Interviewer: The target is a dinitrogenase iron-molybdenum cofactor biosynthesis domain-containing protein from Methanobacteriales, and the binder is a nanobody.

Target sequence: MKIAVATSDQVNTDHFGRAKGFAIYQWDGDELEFVEYLPTNINPEEKHQWQKGLSILGDCEVIIAAQVGMKAKYGIKKANLKLVEEEGTVEEVLERFIKHEKFMSNL

Starting nanobody: QVQLVESGGGLVQPGGSLRLSCAASGITGIIVSMGWYRQAPGKQRELVARSVAPSITTYADSVKGRFTISRDNDKSTVYLQMNSLKPEDTAVYYCNIRILEPGGRRPTDSWGQGTQVTVSS

Predicted starting complex, target first:
Amino acid sequence: MKIAVATSDQVNTDHFGRAKGFAIYQWDGDELEFVEYLPTNINPEEKHQWQKGLSILGDCEVIIAAQVGMKAKYGIKKANLKLVEEEGTVEEVLERFIKHEKFMSNL
Amino acid sequence: QVQLVESGGGLVQPGGSLRLSCAASGITGIIVSMGWYRQAPGKQRELVARSVAPSITTYADSVKGRFTISRDNDKSTVYLQMNSLKPEDTAVYYCNIRILEPGGRRPTDSWGQGTQVTVSS
Repeated sequence: MKIAVATSDQVNTDHFGRAKGFAIYQWDGDELEFVEYLPTNINPEEKHQWQKGLSILGDCEVIIAAQVGMKAKYGIKKANLKLVEEEGTVEEVLERFIKHEKFMSNL
Repeated sequence: QVQLVESGGGLVQPGGSLRLSCAASGITGIIVSMGWYRQAPGKQRELVARSVAPSITTYADSVKGRFTISRDNDKSTVYLQMNSLKPEDTAVYYCNIRILEPGGRRPTDSWGQGTQVTVSS
């Protein structure tokens, strides 16, 4: 499972459409591995920057972001991606996500 | 120029304990994971413990419940507490740190030179 976390500083989660990039993680059900940081190259003076972020997440299954605008939520849903909206550090949101996934897989 | 210095290895009897330390210096990027690997003579290097974040850790099945990885946030130091040691834990233990440099997309690995752990009666 590939997980993309919206972040501009690689410490805190960020807004999906304004994040400078995505920290990409691979999770196999037991082990979490950092894969890469994918910059979005957004221009803050341009509109609809969330589309640039979505376009680079082709093989991701899960998106974690602090906030997601209404149009971006629709785009994420149409792309069949799971969205998790959570504020916090990258570490905190990943910990909660992995703990939840492990709990669900053991039911 | 990242430098990793391991310490805390040695000779110990079965059932004993050791605490390995790895002090990192020269880090100019973001640490994306820290871990311990080991290599016994004639065997491939294997993962012992890895931490992607202080609360997100992975252990080899052979050490679960006996070994604990931790880190000191203020000192760029990672530890491996090894309890209930067995002869099959005998190996050279290596510290590994993966670092994402500023402006980089993919992390690079840094390795220590290793510390010997010998478990024998």

What is the site like?

Designer: It spans strands, loops and a helical surface, mixing hydrophobic target residues such as L32, F34 and L94 with acidic ones such as D30, E31, E36, E91 and E95. All structures and binding effects here are computed predictions, not laboratory measurements. Numbering is sequential along each chain, without an antibody scheme. Each trial makes a swap in the template, the best design so far.

Interviewer: V52, in the binder's CDR2 loop, rests against target Y25 and L32. How does V52N affect the favourability of binding?

Designer: It is predicted to go down. Asparagine hydrogen-bonds to the target's L32 backbone but gives up the packing, probably a poor trade in a hydrophobic spot.

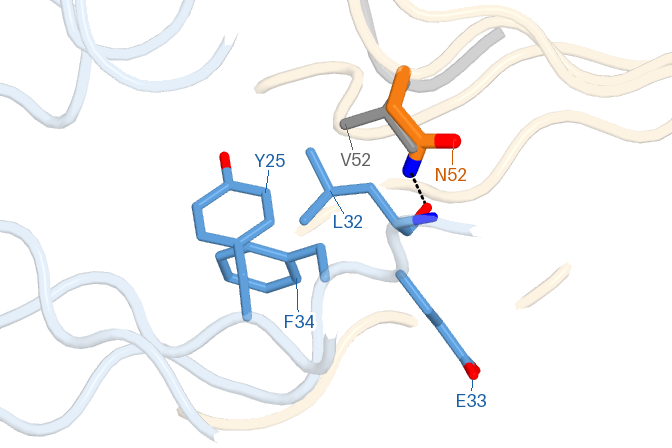
V52N near target Y25, L32 and F34, with the old side chain gray, the new one orange and target residues blue. Throughout, dashed lines are the polar contacts of just the one model drawn; the text goes by what most predictions agree on, which may be fewer bonds.

Interviewer: S55 in CDR2 hydrogen-bonds to target E95. Is binding gained or reduced with S55Y?

Designer: Neither, in the prediction, so serine stays. Tyrosine lies against E95 and bonds to it through its own backbone, perhaps an even exchange.

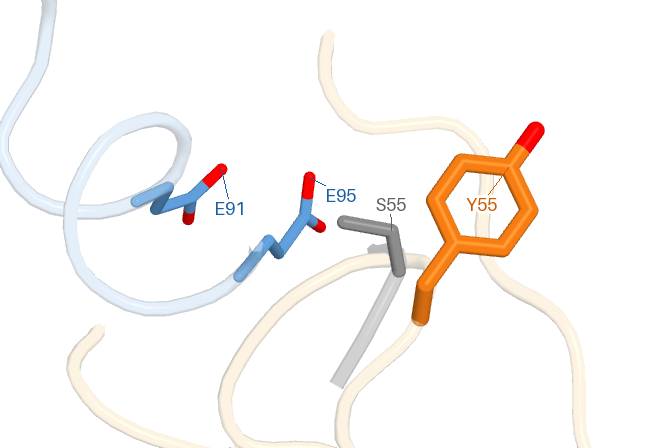
S55Y beside target E91 and E95.

Interviewer: I56 in CDR2 nestles against target L32, L94 and E95. Is I56N likely to strengthen binding?

Designer: No, it is predicted to weaken it greatly. No reliable bound arrangement emerges, which suggests that this largely oily patch needs a hydrophobic partner.

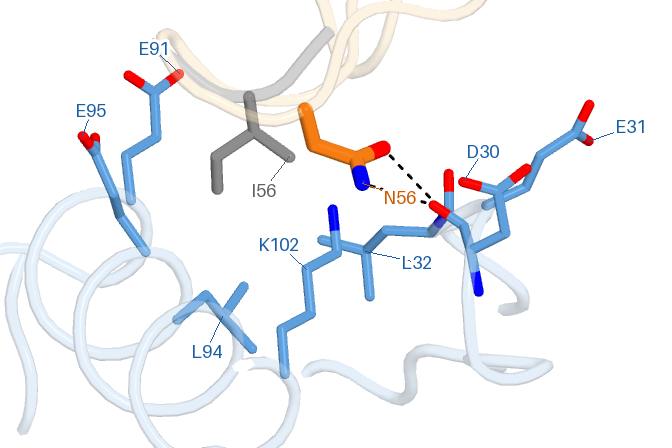
I56N among target L32, L94 and E95.

Interviewer: T58 in CDR2 touches target E31. Is T58S likely to harm binding?

Designer: No, a benefit is predicted, and the swap joins the template. Serine still touches E31, while binder K64 gains a salt bridge to target D30 and binder S55 loses its hydrogen bond to target E95. Dropping a methyl group may let the nanobody settle differently.

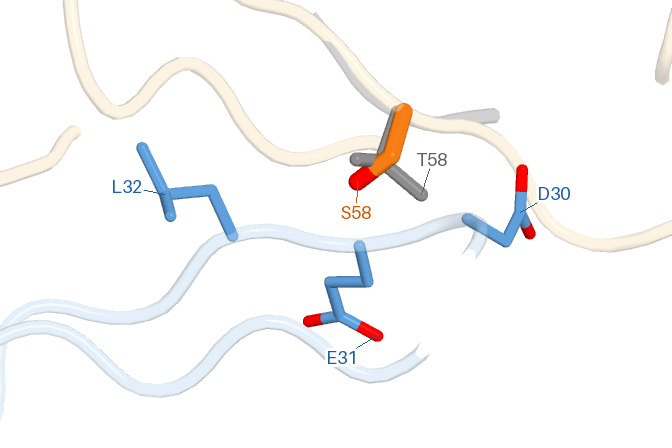
T58S with target D30, E31 and L32.

Interviewer: V32 in CDR1 leans on target F34. Would the V32L variant outcompete the template?

Designer: No, it is expected to lose. Leucine still meets F34, but binder R98 loses its hydrogen bond to that residue's backbone, and binder S55 switches its bonds from target E91 to E95. The extra bulk may nudge the interface aside.

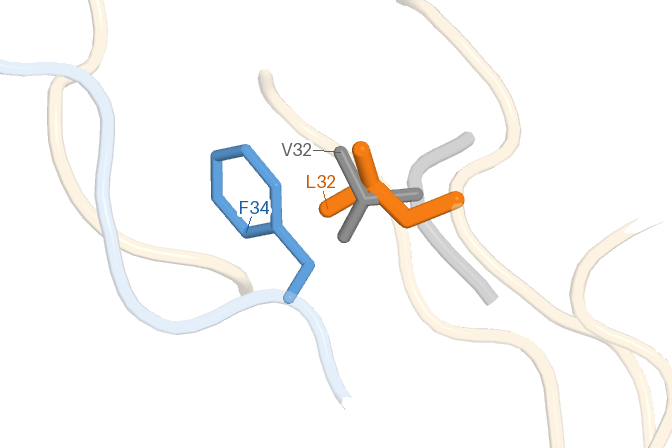
V32L next to target F34.

Interviewer: Back to binder V52, against target Y25 and L32. Your verdict on V52A: tighter, looser or the same?

Designer: About the same, as modelled, so valine stays. Alanine loses Y25 but keeps L32. Given the asparagine result, nonpolar contact with L32 may be what matters.

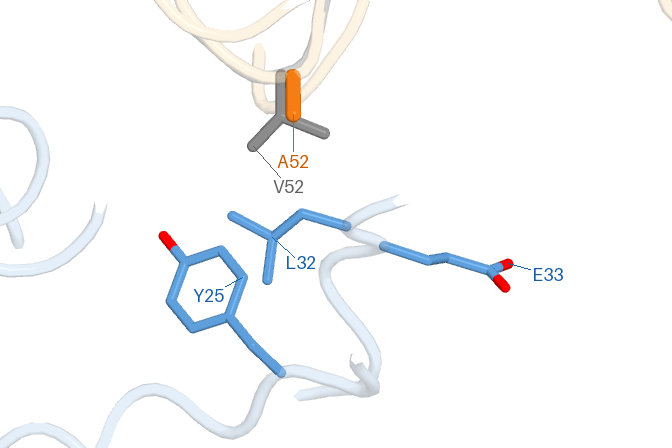
V52A near target Y25 and L32.

Interviewer: L100 in CDR3 sits against target F34. What does L100F do to the favourability of binding?

Designer: It falls sharply in the prediction, leaving no dependable placement for the nanobody. Both side chains are hydrophobic, so I suspect the larger, rigid ring doesn't fit.

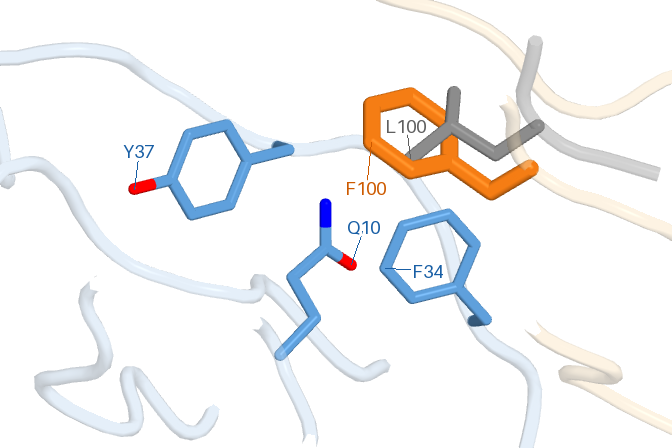
L100F among target Q10, F34 and Y37.

Interviewer: P107 in CDR3 also contacts target F34. Does P107A gain or reduce binding?

Designer: A gain is predicted, and alanine enters the template. It keeps the F34 contact. Binder S55 moves its hydrogen bonds from target E91 to E95, which binder A53 now touches too, while binder I30 eases off target Q10. Removing proline's constraint may let the loop seat better.

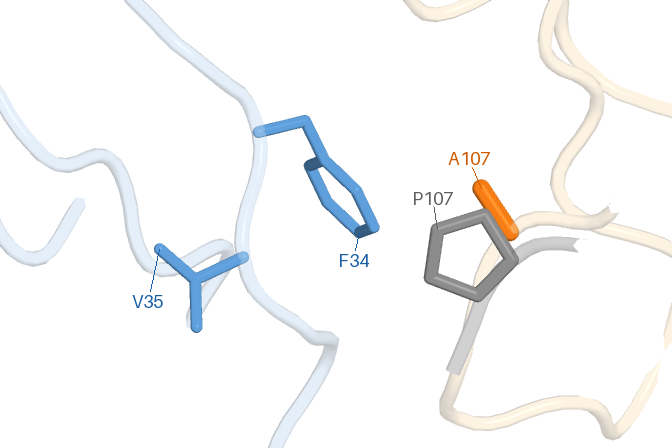
P107A beside target F34 and V35.

Interviewer: A53 in CDR2 now lies against target E91 and E95. Is A53K likely to strengthen binding?

Designer: No, predicted binding is far weaker. Lysine keeps only the E91 contact. Binder R71 loses its salt bridge to E91, binder S55 loses part of its hold on E95, and binder D61 comes near the like-charged target D30. Crowding probably outweighs any attraction to the glutamates.

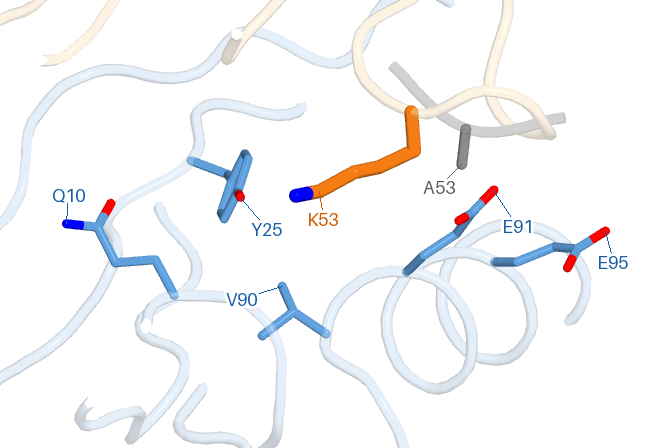
A53K with target Y25, E91 and E95.

Interviewer: R98 in CDR3 forms a salt bridge with target E33 and hydrogen-bonds to the target's F34 backbone. Is R98E likely to be harmful?

Designer: No, it is predicted to be neutral, and arginine stays. Glutamate finds no lasting contact, and the bridge from binder K64 to target D30 goes too. The contacts don't explain why this costs so little.

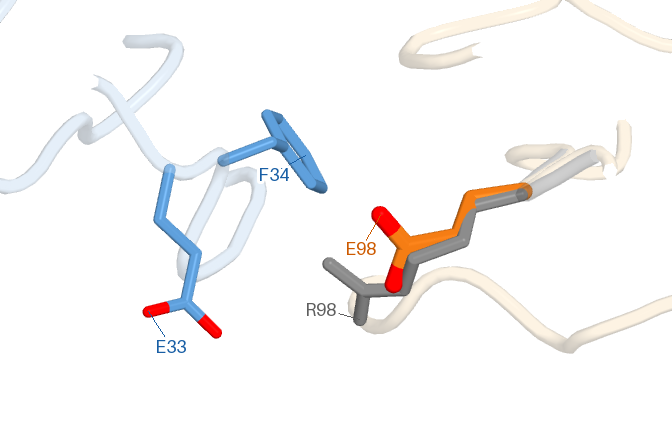
R98E near target E33 and F34.

Interviewer: R106 in CDR3 only grazes target V35 and E36. Would R106Q outcompete the template?

Designer: Plausibly not; they are computed to be evenly matched. Glutamine brushes the same residues, so little seems to depend on this charge. The template stands.

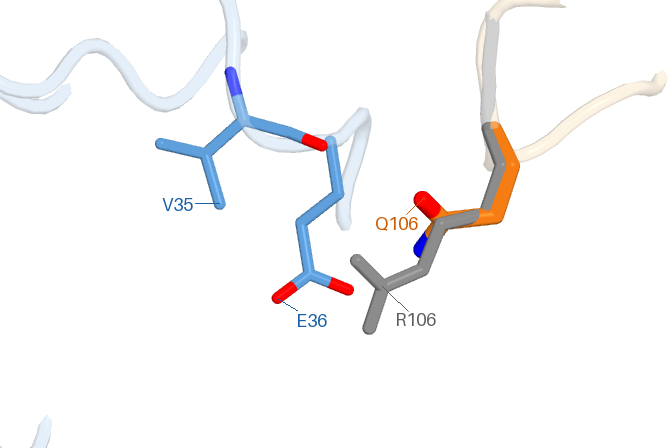
R106Q beside target V35 and E36.

Interviewer: R105 in CDR3 makes a backbone-to-backbone hydrogen bond with target Y37 and rests on target P39. Is R105L tighter, looser or the same?

Designer: Looser, by prediction. Leucine preserves both contacts, so they don't account for it. Losing a positive charge near target E36 might.

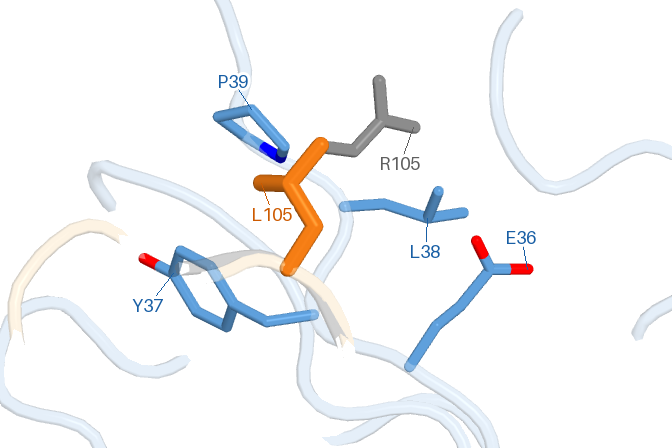
R105L along target E36, Y37 and P39.

Interviewer: G104 in CDR3 has only glancing contact with target Y37. How does G104A affect the favourability of binding?

Designer: It is essentially unaffected in the model, so glycine stays. Alanine hardly reaches Y37 either, and its methyl probably has little to do.

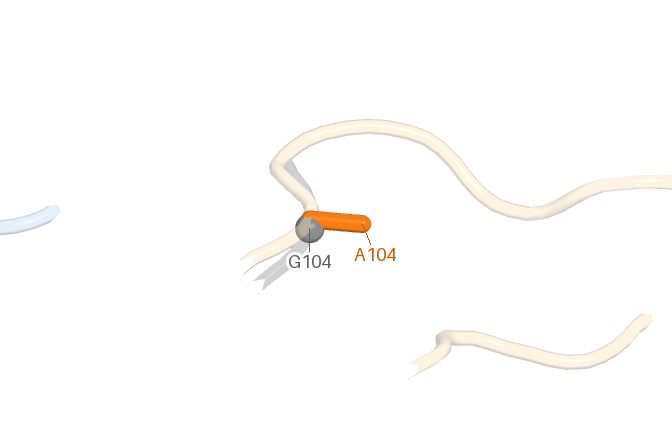
G104A, with no target residue close enough to draw.

Interviewer: Returning to binder R106, at the fringe of target V35 and E36, is binding gained or reduced with R106I?

Designer: Neither, as computed, and the template is unchanged. Isoleucine does settle against E36, but a hydrocarbon presumably gains little from an acidic neighbour.

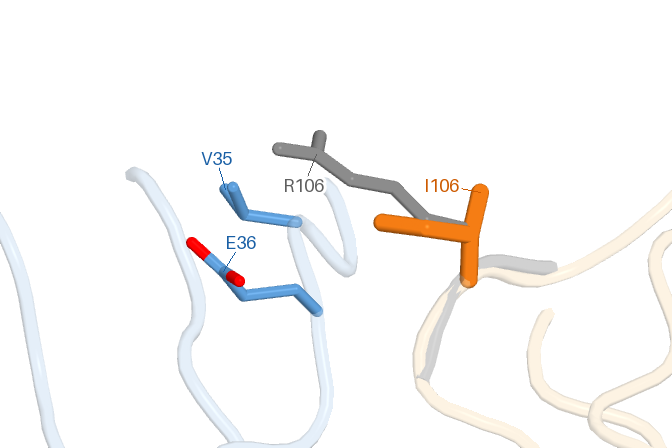
R106I next to target V35 and E36.

Interviewer: And binder R105, against target Y37 and P39: is R105M likely to strengthen binding?

Designer: No, it is expected to weaken it. Methionine, like leucine, retains the backbone bond and the P39 contact. That even a long, flexible replacement falls short points toward arginine's charge.

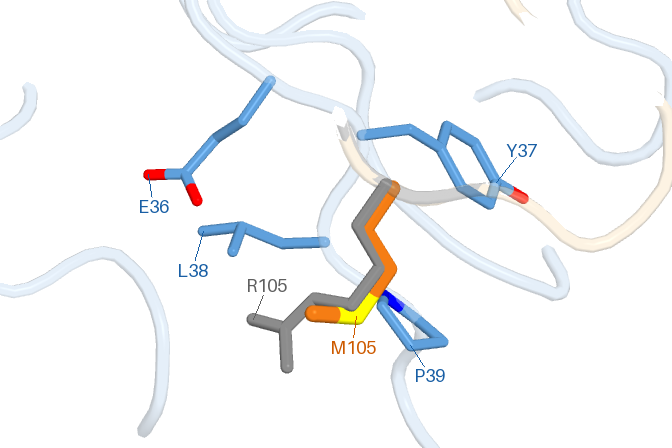
R105M along target E36, Y37 and P39.

Interviewer: Binder S55 now touches target E95 and hydrogen-bonds to it through both backbone and side chain. Is S55D likely to be harmful?

Designer: Yes, harm is predicted. The packing and backbone bond survive, but the side-chain bond gives way to a negative charge beside E95. Since tyrosine is tolerated on the earlier template, repulsion seems a likelier cause than size.

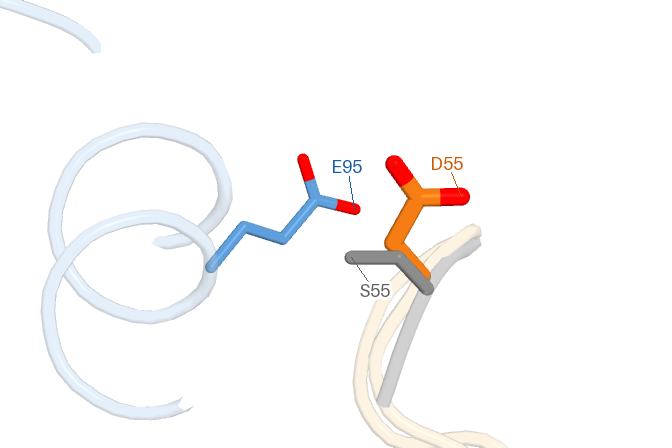
S55D beside target E95.

Interviewer: Binder A107 lies against target F34. Would A107M outcompete the template?

Designer: No, it is predicted to lose badly, with no trustworthy bound structure. Proline and alanine are both compact, so methionine probably overfills the space.

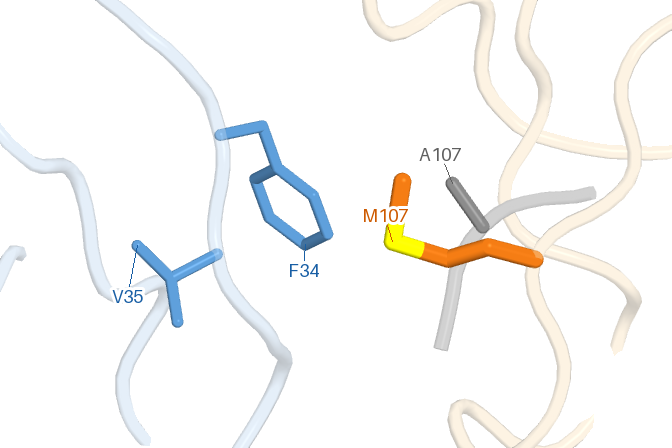
A107M near target F34 and V35.

Interviewer: I30 in CDR1 skims target D9, Q10 and V11. Your verdict on I30V: tighter, looser or the same?

Designer: Tighter, in the prediction, and the swap is kept. Valine fits against Q10 and V11, perhaps because a shorter side chain lets the loop approach more closely.

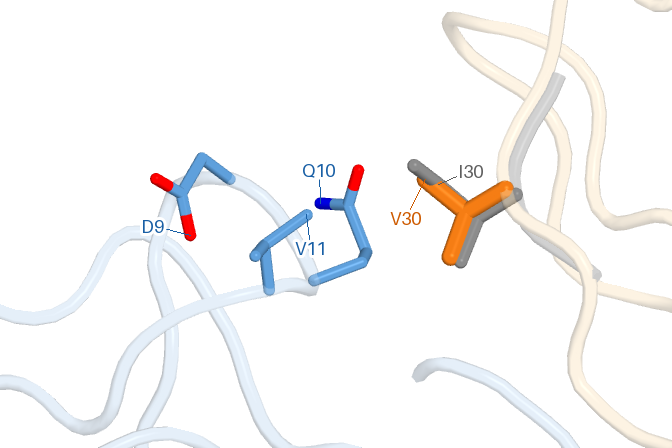
I30V with target D9, Q10 and V11.

Interviewer: Which design comes out best overall?

Designer: The one carrying I30V, T58S and P107A. It is predicted to bind far better than the start, with a confidently modelled interface.

Final sequence: QVQLVESGGGLVQPGGSLRLSCAASGITGVIVSMGWYRQAPGKQRELVARSVAPSITSYADSVKGRFTISRDNDKSTVYLQMNSLKPEDTAVYYCNIRILEPGGRRATDSWGQGTQVTVSS

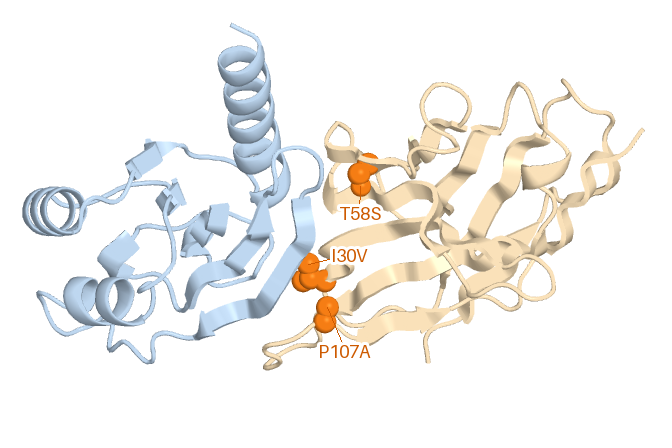
The final complex, with the target pale blue, the binder pale orange and the side chains changed by I30V, T58S and P107A as orange spheres.

Interviewer: So what does this target want from a binder?

Designer: The predictions favour closely fitted hydrophobic contacts. Binder I56 covers target L32, L94 and I98, with valine or alanine at binder position 52 alongside. Binder V32, L100 and A107 gather around target F34. Modest size also pays at binder positions 30 and 58, as valine and serine.

Around these, the predictions favour partners for the target's acids. In the final model, binder S55 hydrogen-bonds to target E95, and salt bridges run from binder R50 to target E31, K64 to D30, R71 and K75 to E91, and R105 to E36. Of those basic residues, only R105 is swapped here, and arginine beats both replacements. Binder R98, G104 and R106 tolerate the swaps tried.

The predictions argue against asparagine at binder positions 52 and 56, a negative charge at 55, lysine at 53, and added bulk at 32, 100 or 107, where the binder meets target F34.